The starting design is a nanobody (VHH) modelled against a bacterial DUF309 domain-containing protein, with all three CDRs resting on the target's helices and loops. All structures and binding effects described here are predictions, and none has been measured.

Target sequence: MLNLAVPPWNALARGADLFNRGLHFDAHEVWEELWLELEDEPRLFVQGLIQLAAAGHKAFVQHQPRGCVKLLRSALEKLEAAPRDFLGIETRSFLRAVRRMLAEAERWNDGEIAGLHRTLMPRVVLIGPPAVGEE

Starting design: EVQLQESGGGLVQAGGSLRLSCAASGSISYAFSVGWYRQAPGKQREVVAVIIMGSFIGYVDSVKGRFTISRDNAKNTVYLQMNSLKPEDTAVYYCNVQRVSRDRRQEWGKGTLVTVSS

The two are predicted to dock like this:
């Protein structure tokens, strides 16, 4: 039987795998391709994920605290609009991790610390999807 | 928990059209998938049409070009426009909403009967 969720779920999951492995630029690219096909609330949420990936790139490749803070603030604004469970992500714990990274990024931008630890990057843990179209 | 109510089923001659509606008791704009399934007598329930992540639309091959799924988020309603109906389309049609969560809950309507006569 056809599982109609596989193509869009695979794109989301591939981006999460790349993101969790620290390949933030590659995650950004995969999620951007998905984002181009989305509308409404899913589009906004994936845009937030893309901005979070870009913030990781700013932090760990480009070492640019101002850009990192700006991207984290924009990402958080979009991600906070989602309900508690969205697109397979438990958003309460995820948002807590994003807020913690932002707080440390603000300290970095203010000169209170020299940089961010990689362990501050949130992890994108996906639960699902249910089989759509299968019996 | 979202409750679903289908309407628009009935008896129609082959070649005719029907429009099914599914009214939801709450917002469906954040659902992972919304869709229509059908169950013919003596057969297993099968997917007919689905919207995934708000934008990805899938149809079973037997209805492509004849059926159109759509939604109106302001009205919390999902539609199935059924054209060029065939006797093989005779079934109880069910609305379905899935939210991806740890408990993996689905919401089903009670179904609406569509009978297509020769």
């Amino acid at each position: 039987m056809l599982n109609l969720a596989v193509p869009p779920w695979n794109a989301l999951a591939r981006g999460a795998d790349l993101f969790n492995r620290g390949l933030h630029f590659d995650a950004h690219e995969v999620w951007e391709e998905l984002w181009l096909e989305l509308e409404d609330e899913p589009r906004l949420f994936v845009q937030g994920l893309i901005q979070l990936a870009a913030a990781g790139h700013k932090a760990f490749v480009q070492h640019q605290p101002r850009g990192c803070v700006k991207l984290l603030r924009s990402a958080l604004e979009k991600l906070e609009a989602a309900p508690r469970d969205f697109l397979g992500i438990e958003t309460r714990s995820f948002l807590r991790a994003v807020r913690r990274m932002l707080a440390e990024a603000e300290r970095w931008n203010d000169g209170e610390i020299a940089g961010l630890h990689r362990t501050l990057m949130p992890r994108v843990v996906l639960i699902g999807p249910p089989a759509v179209g299968e019996e | 928990e979202v409750q679903l109510q289908e309407s628009g089923g009935g008896l129609v001659q082959a070649g005719g059209s029907l429009r099914l509606s599914c009214a939801a008791s709450g917002s469906i704009s954040y659902a992972f998938s919304v869709g229509w399934y059908r169950q013919a007598p003596g057969k297993q329930r099968e997917v007919v049409a689905v919207i995934i992540m708000g934008s990805f639309i899938g149809y079973v091959d037997s209805v492509k070009g004849r059926f159109t799924i759509s939604r109106d988020n302001a009205k919390n309603t999902v539609y199935l426009q059924m054209n060029s109906l065939k006797p093989e389309d005779t079934a109880v049609y069910y609305c379905n909403v899935q939210r991806v969560s740890r408990d993996r809950r689905q919401e089903w309507g009670k179904g609406t009967l569509v009978t297509v006569s020769s």

Residues are numbered sequentially along each chain, not by an antibody scheme. In the binder's CDR1, Y30 lies against target E41, P83 and F86. In CDR2, M53 and F56 share target P8 and L38, while in CDR3, V100 meets target G88 and P130. Each design changes the reference, meaning the best binder so far, and is compared with it.

## Design 1: S55D

Problem: What does an acidic side chain, S55D, do in CDR2?

Solution: It is computed to be highly unfavorable. S55 touches target L38 and hydrogen bonds to the backbone of target E39, whereas the variant cannot be placed reliably. Repulsion from the target's acidic E37 and E39 is a plausible cause.

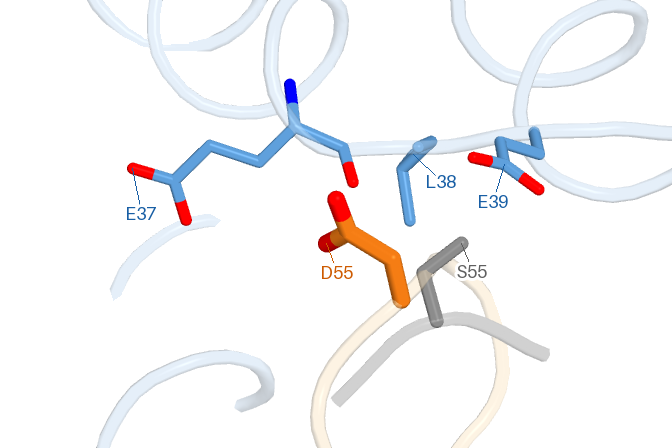
S55D is laid onto the earlier design's pose, with the old side chain gray, the new one orange and target E37, L38 and E39 blue. These views use one predicted model apiece and draw its polar contacts as dashes; the text counts only contacts that most of the models share.

## Design 2: Y30N

Problem: How does the binder fare with Y30N in CDR1?

Solution: It is expected to be a much weaker binder. The tyrosine rests on target E41, P83 and F86, and with asparagine no dependable complex emerges. A small polar amide probably cannot cover proline and phenylalanine as a ring does.

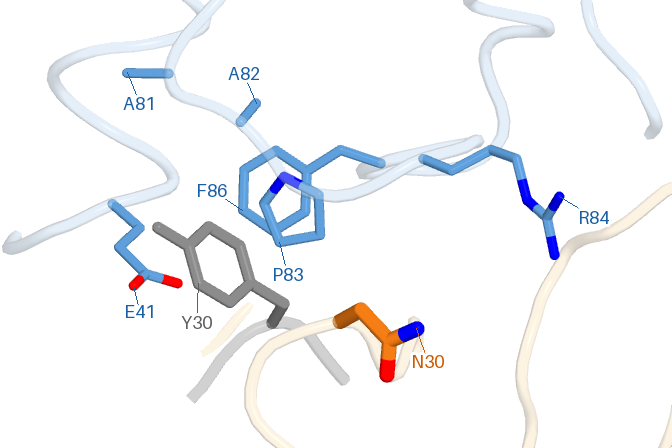
Y30N is shown near target E41, P83 and F86.

## Design 3: Y30I

Problem: What about a branched hydrocarbon at that position, Y30I?

Solution: This design is inferior by the score. Its placement is uncertain, so nothing can be said to replace tyrosine's contacts with target E41, P83 and F86. The penalty is milder than for asparagine, suggesting that hydrophobicity helps but shape also matters.

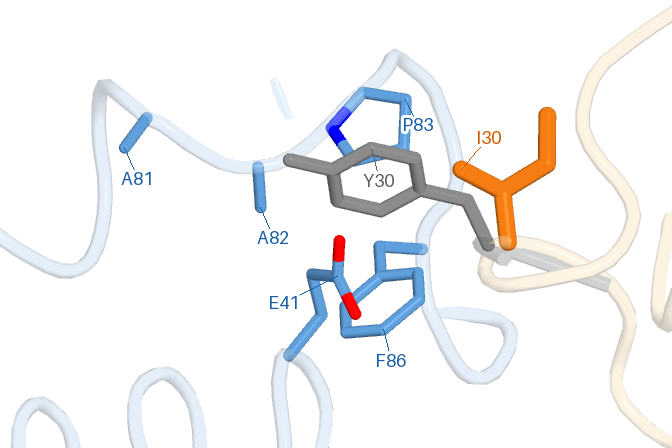
Y30I appears beside target E41, P83 and F86.

## Design 4: S33K

Problem: What follows from putting lysine into CDR1 with S33K?

Solution: The change is computed to be strongly unfavorable. S33 sits against target V132, and the lysine variant finds no convincing fit. A long, charged side chain may be hard to accommodate beside that nonpolar residue.

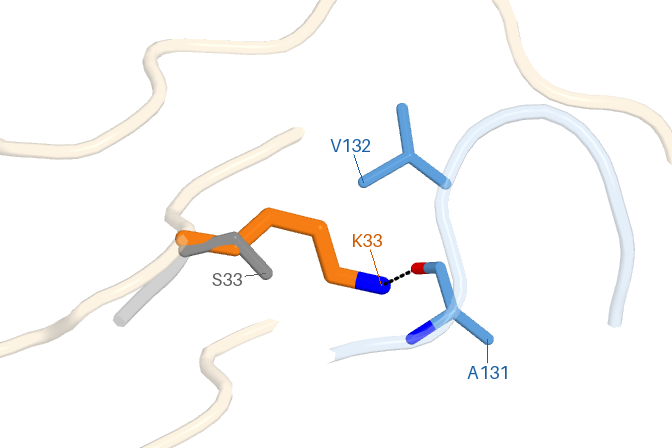
S33K is drawn with target A131 and V132.

## Design 5: S29M and F56L

Problem: How do S29M in CDR1 and F56L in CDR2 perform together?

Solution: By the score, the pair is far inferior. In the reference, S29 only grazes target E41, while F56 covers target P8, L34, E37 and L38. The variant has no trustworthy binding geometry. Losing the broad ring may matter, but the two effects cannot be separated.

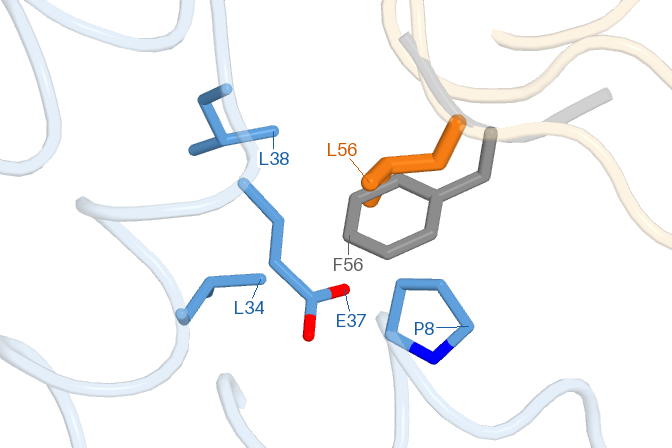
F56L is shown among target P8, L34, E37 and L38.

## Design 6: S55K

Problem: What does a positive charge, S55K, do in CDR2?

Solution: A weaker binder is expected. Lysine touches target E37, L38 and E39, trading serine's hydrogen bond to the E39 backbone for a salt bridge with its side chain. Meanwhile, binder F56 loses target L34. Pairing the charges apparently does not repay those losses.

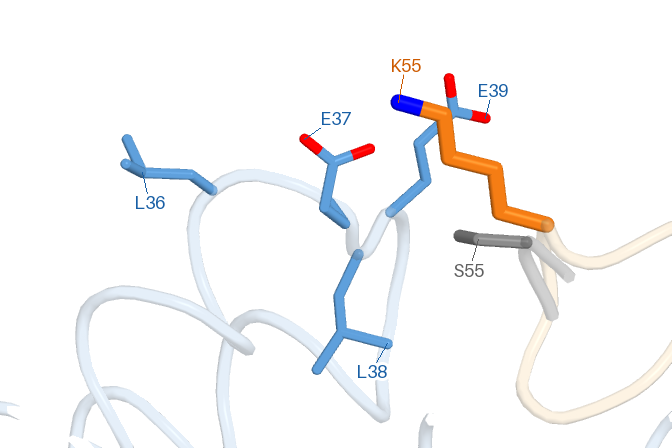
S55K appears with target E37, L38 and E39.

## Design 7: S29Y

Problem: What happens when S29Y adds a ring to CDR1?

Solution: This is computed to be very unfavorable. Serine scarcely reaches target E41, yet with tyrosine the binder has no reliable position. So light a contact does not explain the result, although the added bulk might disturb the loop.

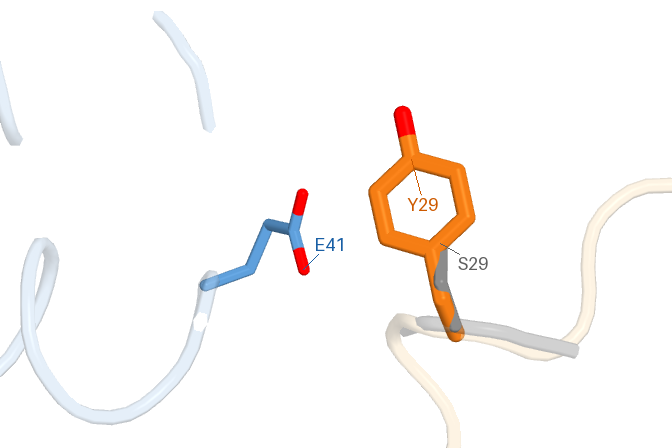
S29Y is shown next to target E41.

## Design 8: I52L and F56A

Problem: What is the effect of combining I52L and F56A in CDR2?

Solution: The design is expected to be a far weaker binder. I52 normally meets target L4, A5 and V132, and F56 spans the patch around target P8 and L38. No credible complex is found for the variant. Alanine plausibly leaves that patch bare, though I52L may contribute.

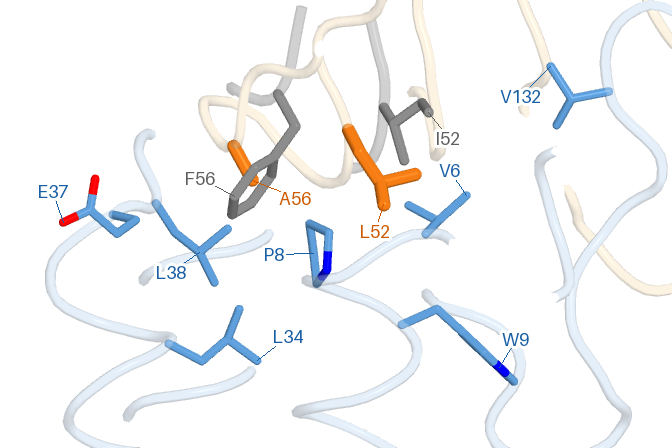
F56A and I52L are drawn with target V6, P8, W9, L34, E37, L38 and V132.

## Design 9: V100L

Problem: How does one more carbon in CDR3, V100L, affect the design?

Solution: It is computed to be favorable, and V100L joins the reference. Leucine keeps valine's contacts with target G88 and P130 and also reaches target I127. Binder F32 gains target L87 while leaving V132. The longer side chain probably fills this nonpolar site more fully.

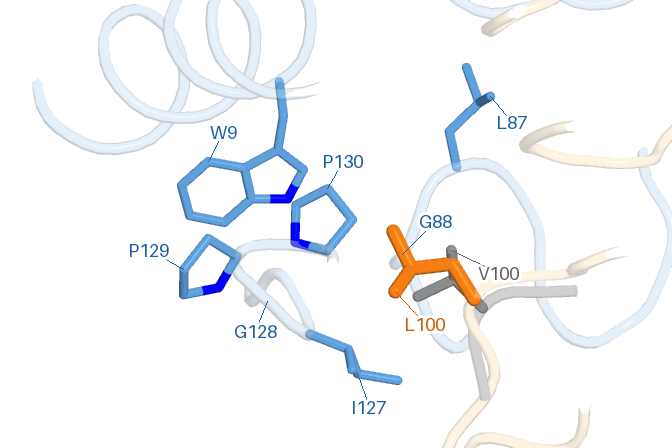
V100L is shown among target G88, I127 and P130.

## Design 10: M53V and G58W

Problem: What comes of pairing M53V with G58W in CDR2?

Solution: The result is far inferior by the score. M53 nestles among target P8, L38 and L87, while G58 just brushes target L2 and L4. The variant's orientation is unresolved. Valine may be too short, tryptophan too bulky, or both.

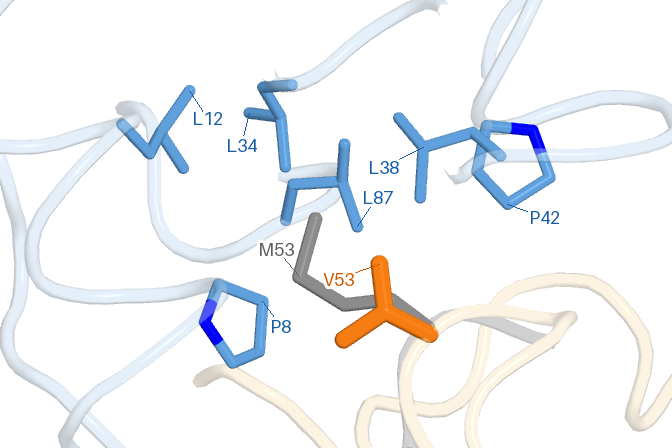
M53V appears with target P8, L38 and L87.

## Design 11: I52L and Q98L

Problem: How do two leucines, I52L in CDR2 and Q98L in CDR3, fare?

Solution: Together they are computed to be unfavorable. Binder position 52 gives up target L4, A5 and V132 for P8, while position 98 goes from skimming target P130 to resting on it. Among other shifts, binder R45 gains a salt bridge to target E135, and binder Y37 loses its hydrogen bond to the target G133 backbone. Neither change can be blamed alone.

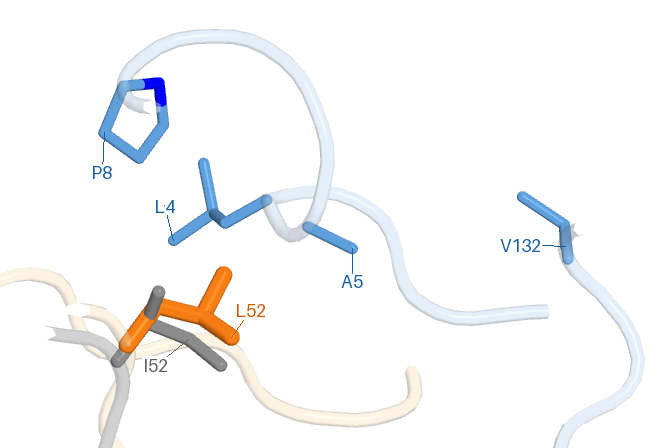
I52L is drawn beside target L4, A5, P8 and V132.

## Design 12: L100G

Problem: What does glycine do in CDR3, as L100G?

Solution: A much weaker binder is expected. The side chain that touches target G88, I127 and P130 is gone, and the binder no longer docks convincingly. The order of leucine, then valine, then glycine suggests that this site rewards nonpolar bulk.

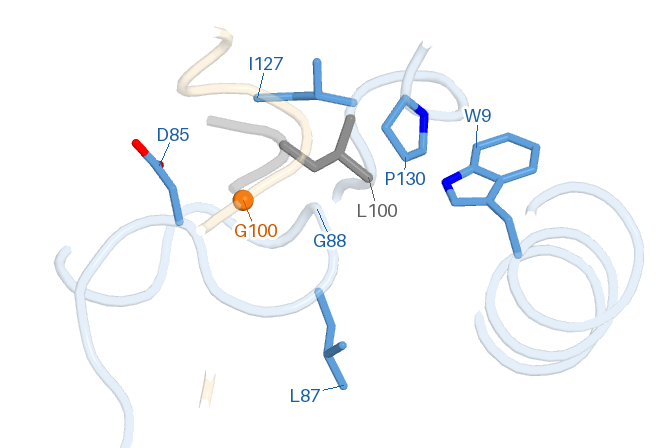
L100G is shown with target G88, I127 and P130.

## Design 13: F32Y and F56W

Problem: What results from two aromatic swaps, F32Y in CDR1 and F56W in CDR2?

Solution: The design is expected to be a much stronger binder, and both changes enter the reference. Where F32 touches target L87 and P130, Y32 lies against target W9 and P129 and hydrogen bonds to the target L4 backbone. W56 keeps target P8 but exchanges L34, E37 and L38 for V6 and P7.

Binder I52 also gains target V6, M53 gains target W9 and S55 gains packing against target E39, while framework contacts with target G133 disappear. The added hydroxyl and larger ring seem to suit the target's N-terminal stretch, though the credit cannot be divided.

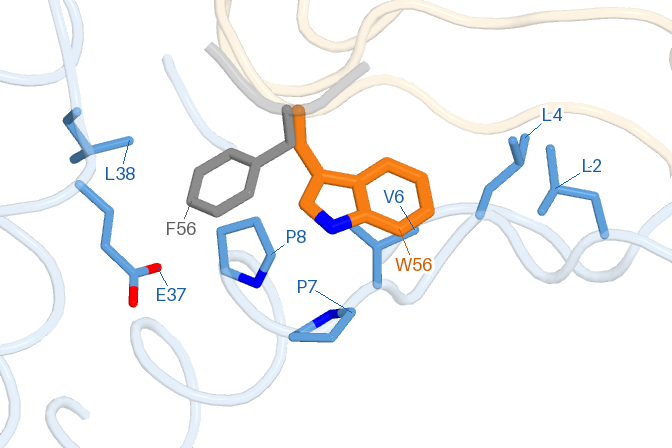
F56W appears among target V6, P7, P8, E37 and L38.

## Design 14: Y30H and Y59F

Problem: What happens with Y30H in CDR1 and Y59F in CDR2?

Solution: By the score the design is about level, so the reference stays. Histidine retains tyrosine's contacts with target E41, P83 and F86, and either residue at binder position 59 hardly reaches target L2. Another flat ring appears able to serve at position 30.

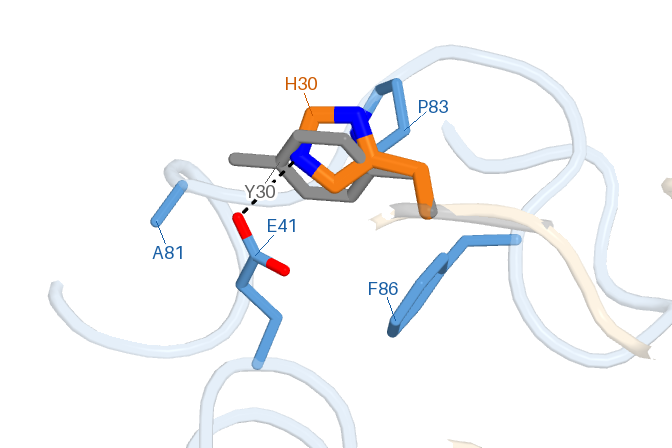
Y30H is drawn with target E41, A81, P83 and F86.

## Design 15: I52N and Y59L

Problem: How does CDR2 respond to I52N with Y59L?

Solution: The combination is computed to be highly unfavorable. I52 lies against target L4 and V6, whereas Y59 is only at the edge of target L2. The variant cannot be positioned with confidence. A polar amide probably suits those hydrocarbon neighbors poorly, but Y59L may also play a part.

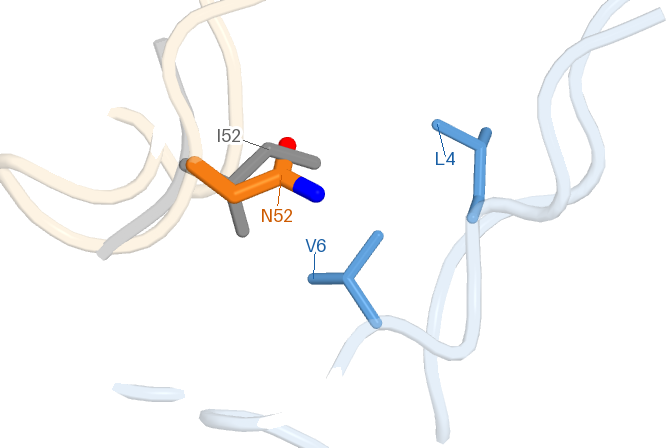
I52N is shown beside target L4 and V6.

## Design 16: G58S and L100V

Problem: What if G58S in CDR2 accompanies a return to valine, L100V, in CDR3?

Solution: This design is far inferior by the score. L100 now contacts target W9, G88, G128 and P129, while valine reaches only G88 and P130. Serine loses glycine's faint touch on target L2, and new packing of binder Y32 on target L4 and binder Y37 on target V132 does not compensate. This agrees with design 9, although G58S may add to the loss.

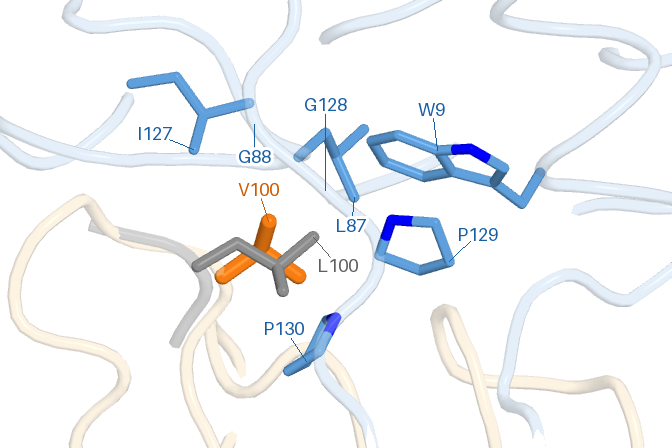
L100V appears among target W9, G88, G128, P129 and P130.

## Design 17: Q98M

Problem: What is the effect of Q98M in CDR3?

Solution: The design is superior by the score and becomes the reference. Methionine keeps glutamine's contact with target P130 and adds target L4. Its flexible, nonpolar chain plausibly bridges these hydrophobic residues better than an amide can. Leucine here in design 11 comes with another change and an earlier reference, so it offers no clean comparison.

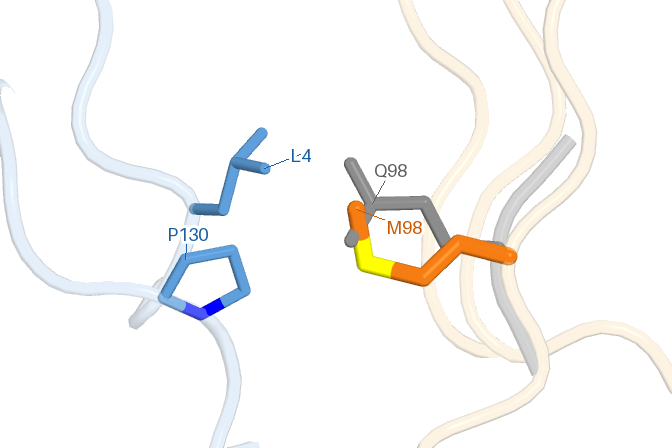
Q98M is drawn with target L4 and P130.

## Design 18: Y30F

Problem: What does removing a hydroxyl from CDR1, Y30F, do?

Solution: It is computed to be roughly neutral, and the reference keeps Y30. Phenylalanine still covers target E41, P83 and F86 but lacks tyrosine's hydrogen bond to the target A81 backbone. The ring thus seems to matter more than that bond.

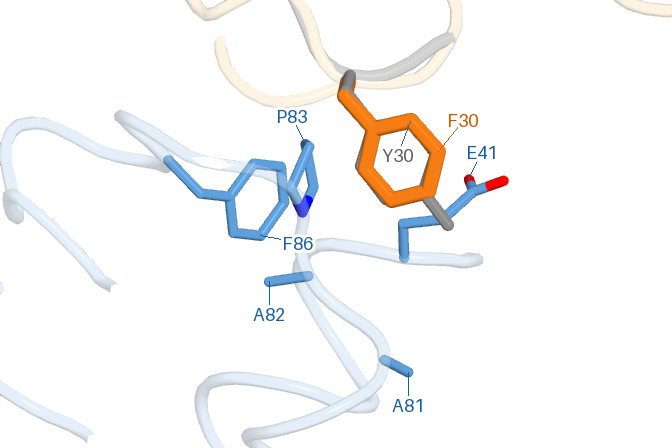
Y30F is shown beside target E41, A81, P83 and F86.

## What the target wants

The best overall is design 17, which carries F32Y, F56W, Q98M and V100L. It is expected to be a much stronger binder than the start, and its interface is predicted with confidence.

Final design: EVQLQESGGGLVQAGGSLRLSCAASGSISYAYSVGWYRQAPGKQREVVAVIIMGSWIGYVDSVKGRFTISRDNAKNTVYLQMNSLKPEDTAVYYCNVMRLSRDRRQEWGKGTLVTVSS

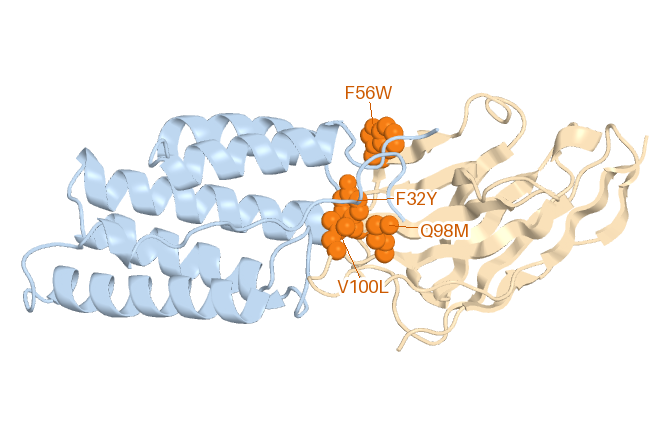
The whole final complex shows the target in pale blue and the binder in pale orange, with side chains that differ from the start as orange spheres.

The predictions favor aromatic and nonpolar side chains over the target's L4 to W9 stretch and its loop from G128 to P130. Binder Y32 and W56, favored as a pair, supply a hydrogen bond to the target backbone and broad rings against its prolines. In CDR3, L100 and M98 provide the hydrophobic reach to touch both target segments. Binder I52 and M53 add nonpolar packing and appear worth keeping, although they are only ever changed alongside other positions.

At binder position 30, the predictions favor a flat ring against target P83 and F86, with tyrosine, phenylalanine and histidine faring similarly. Beside target E39, they prefer the small, neutral S55 to either aspartate or lysine, even when a salt bridge forms. They also argue against a bulky residue at binder position 29, lysine at 33, a side chain without a ring at 30 and any shortening of L100.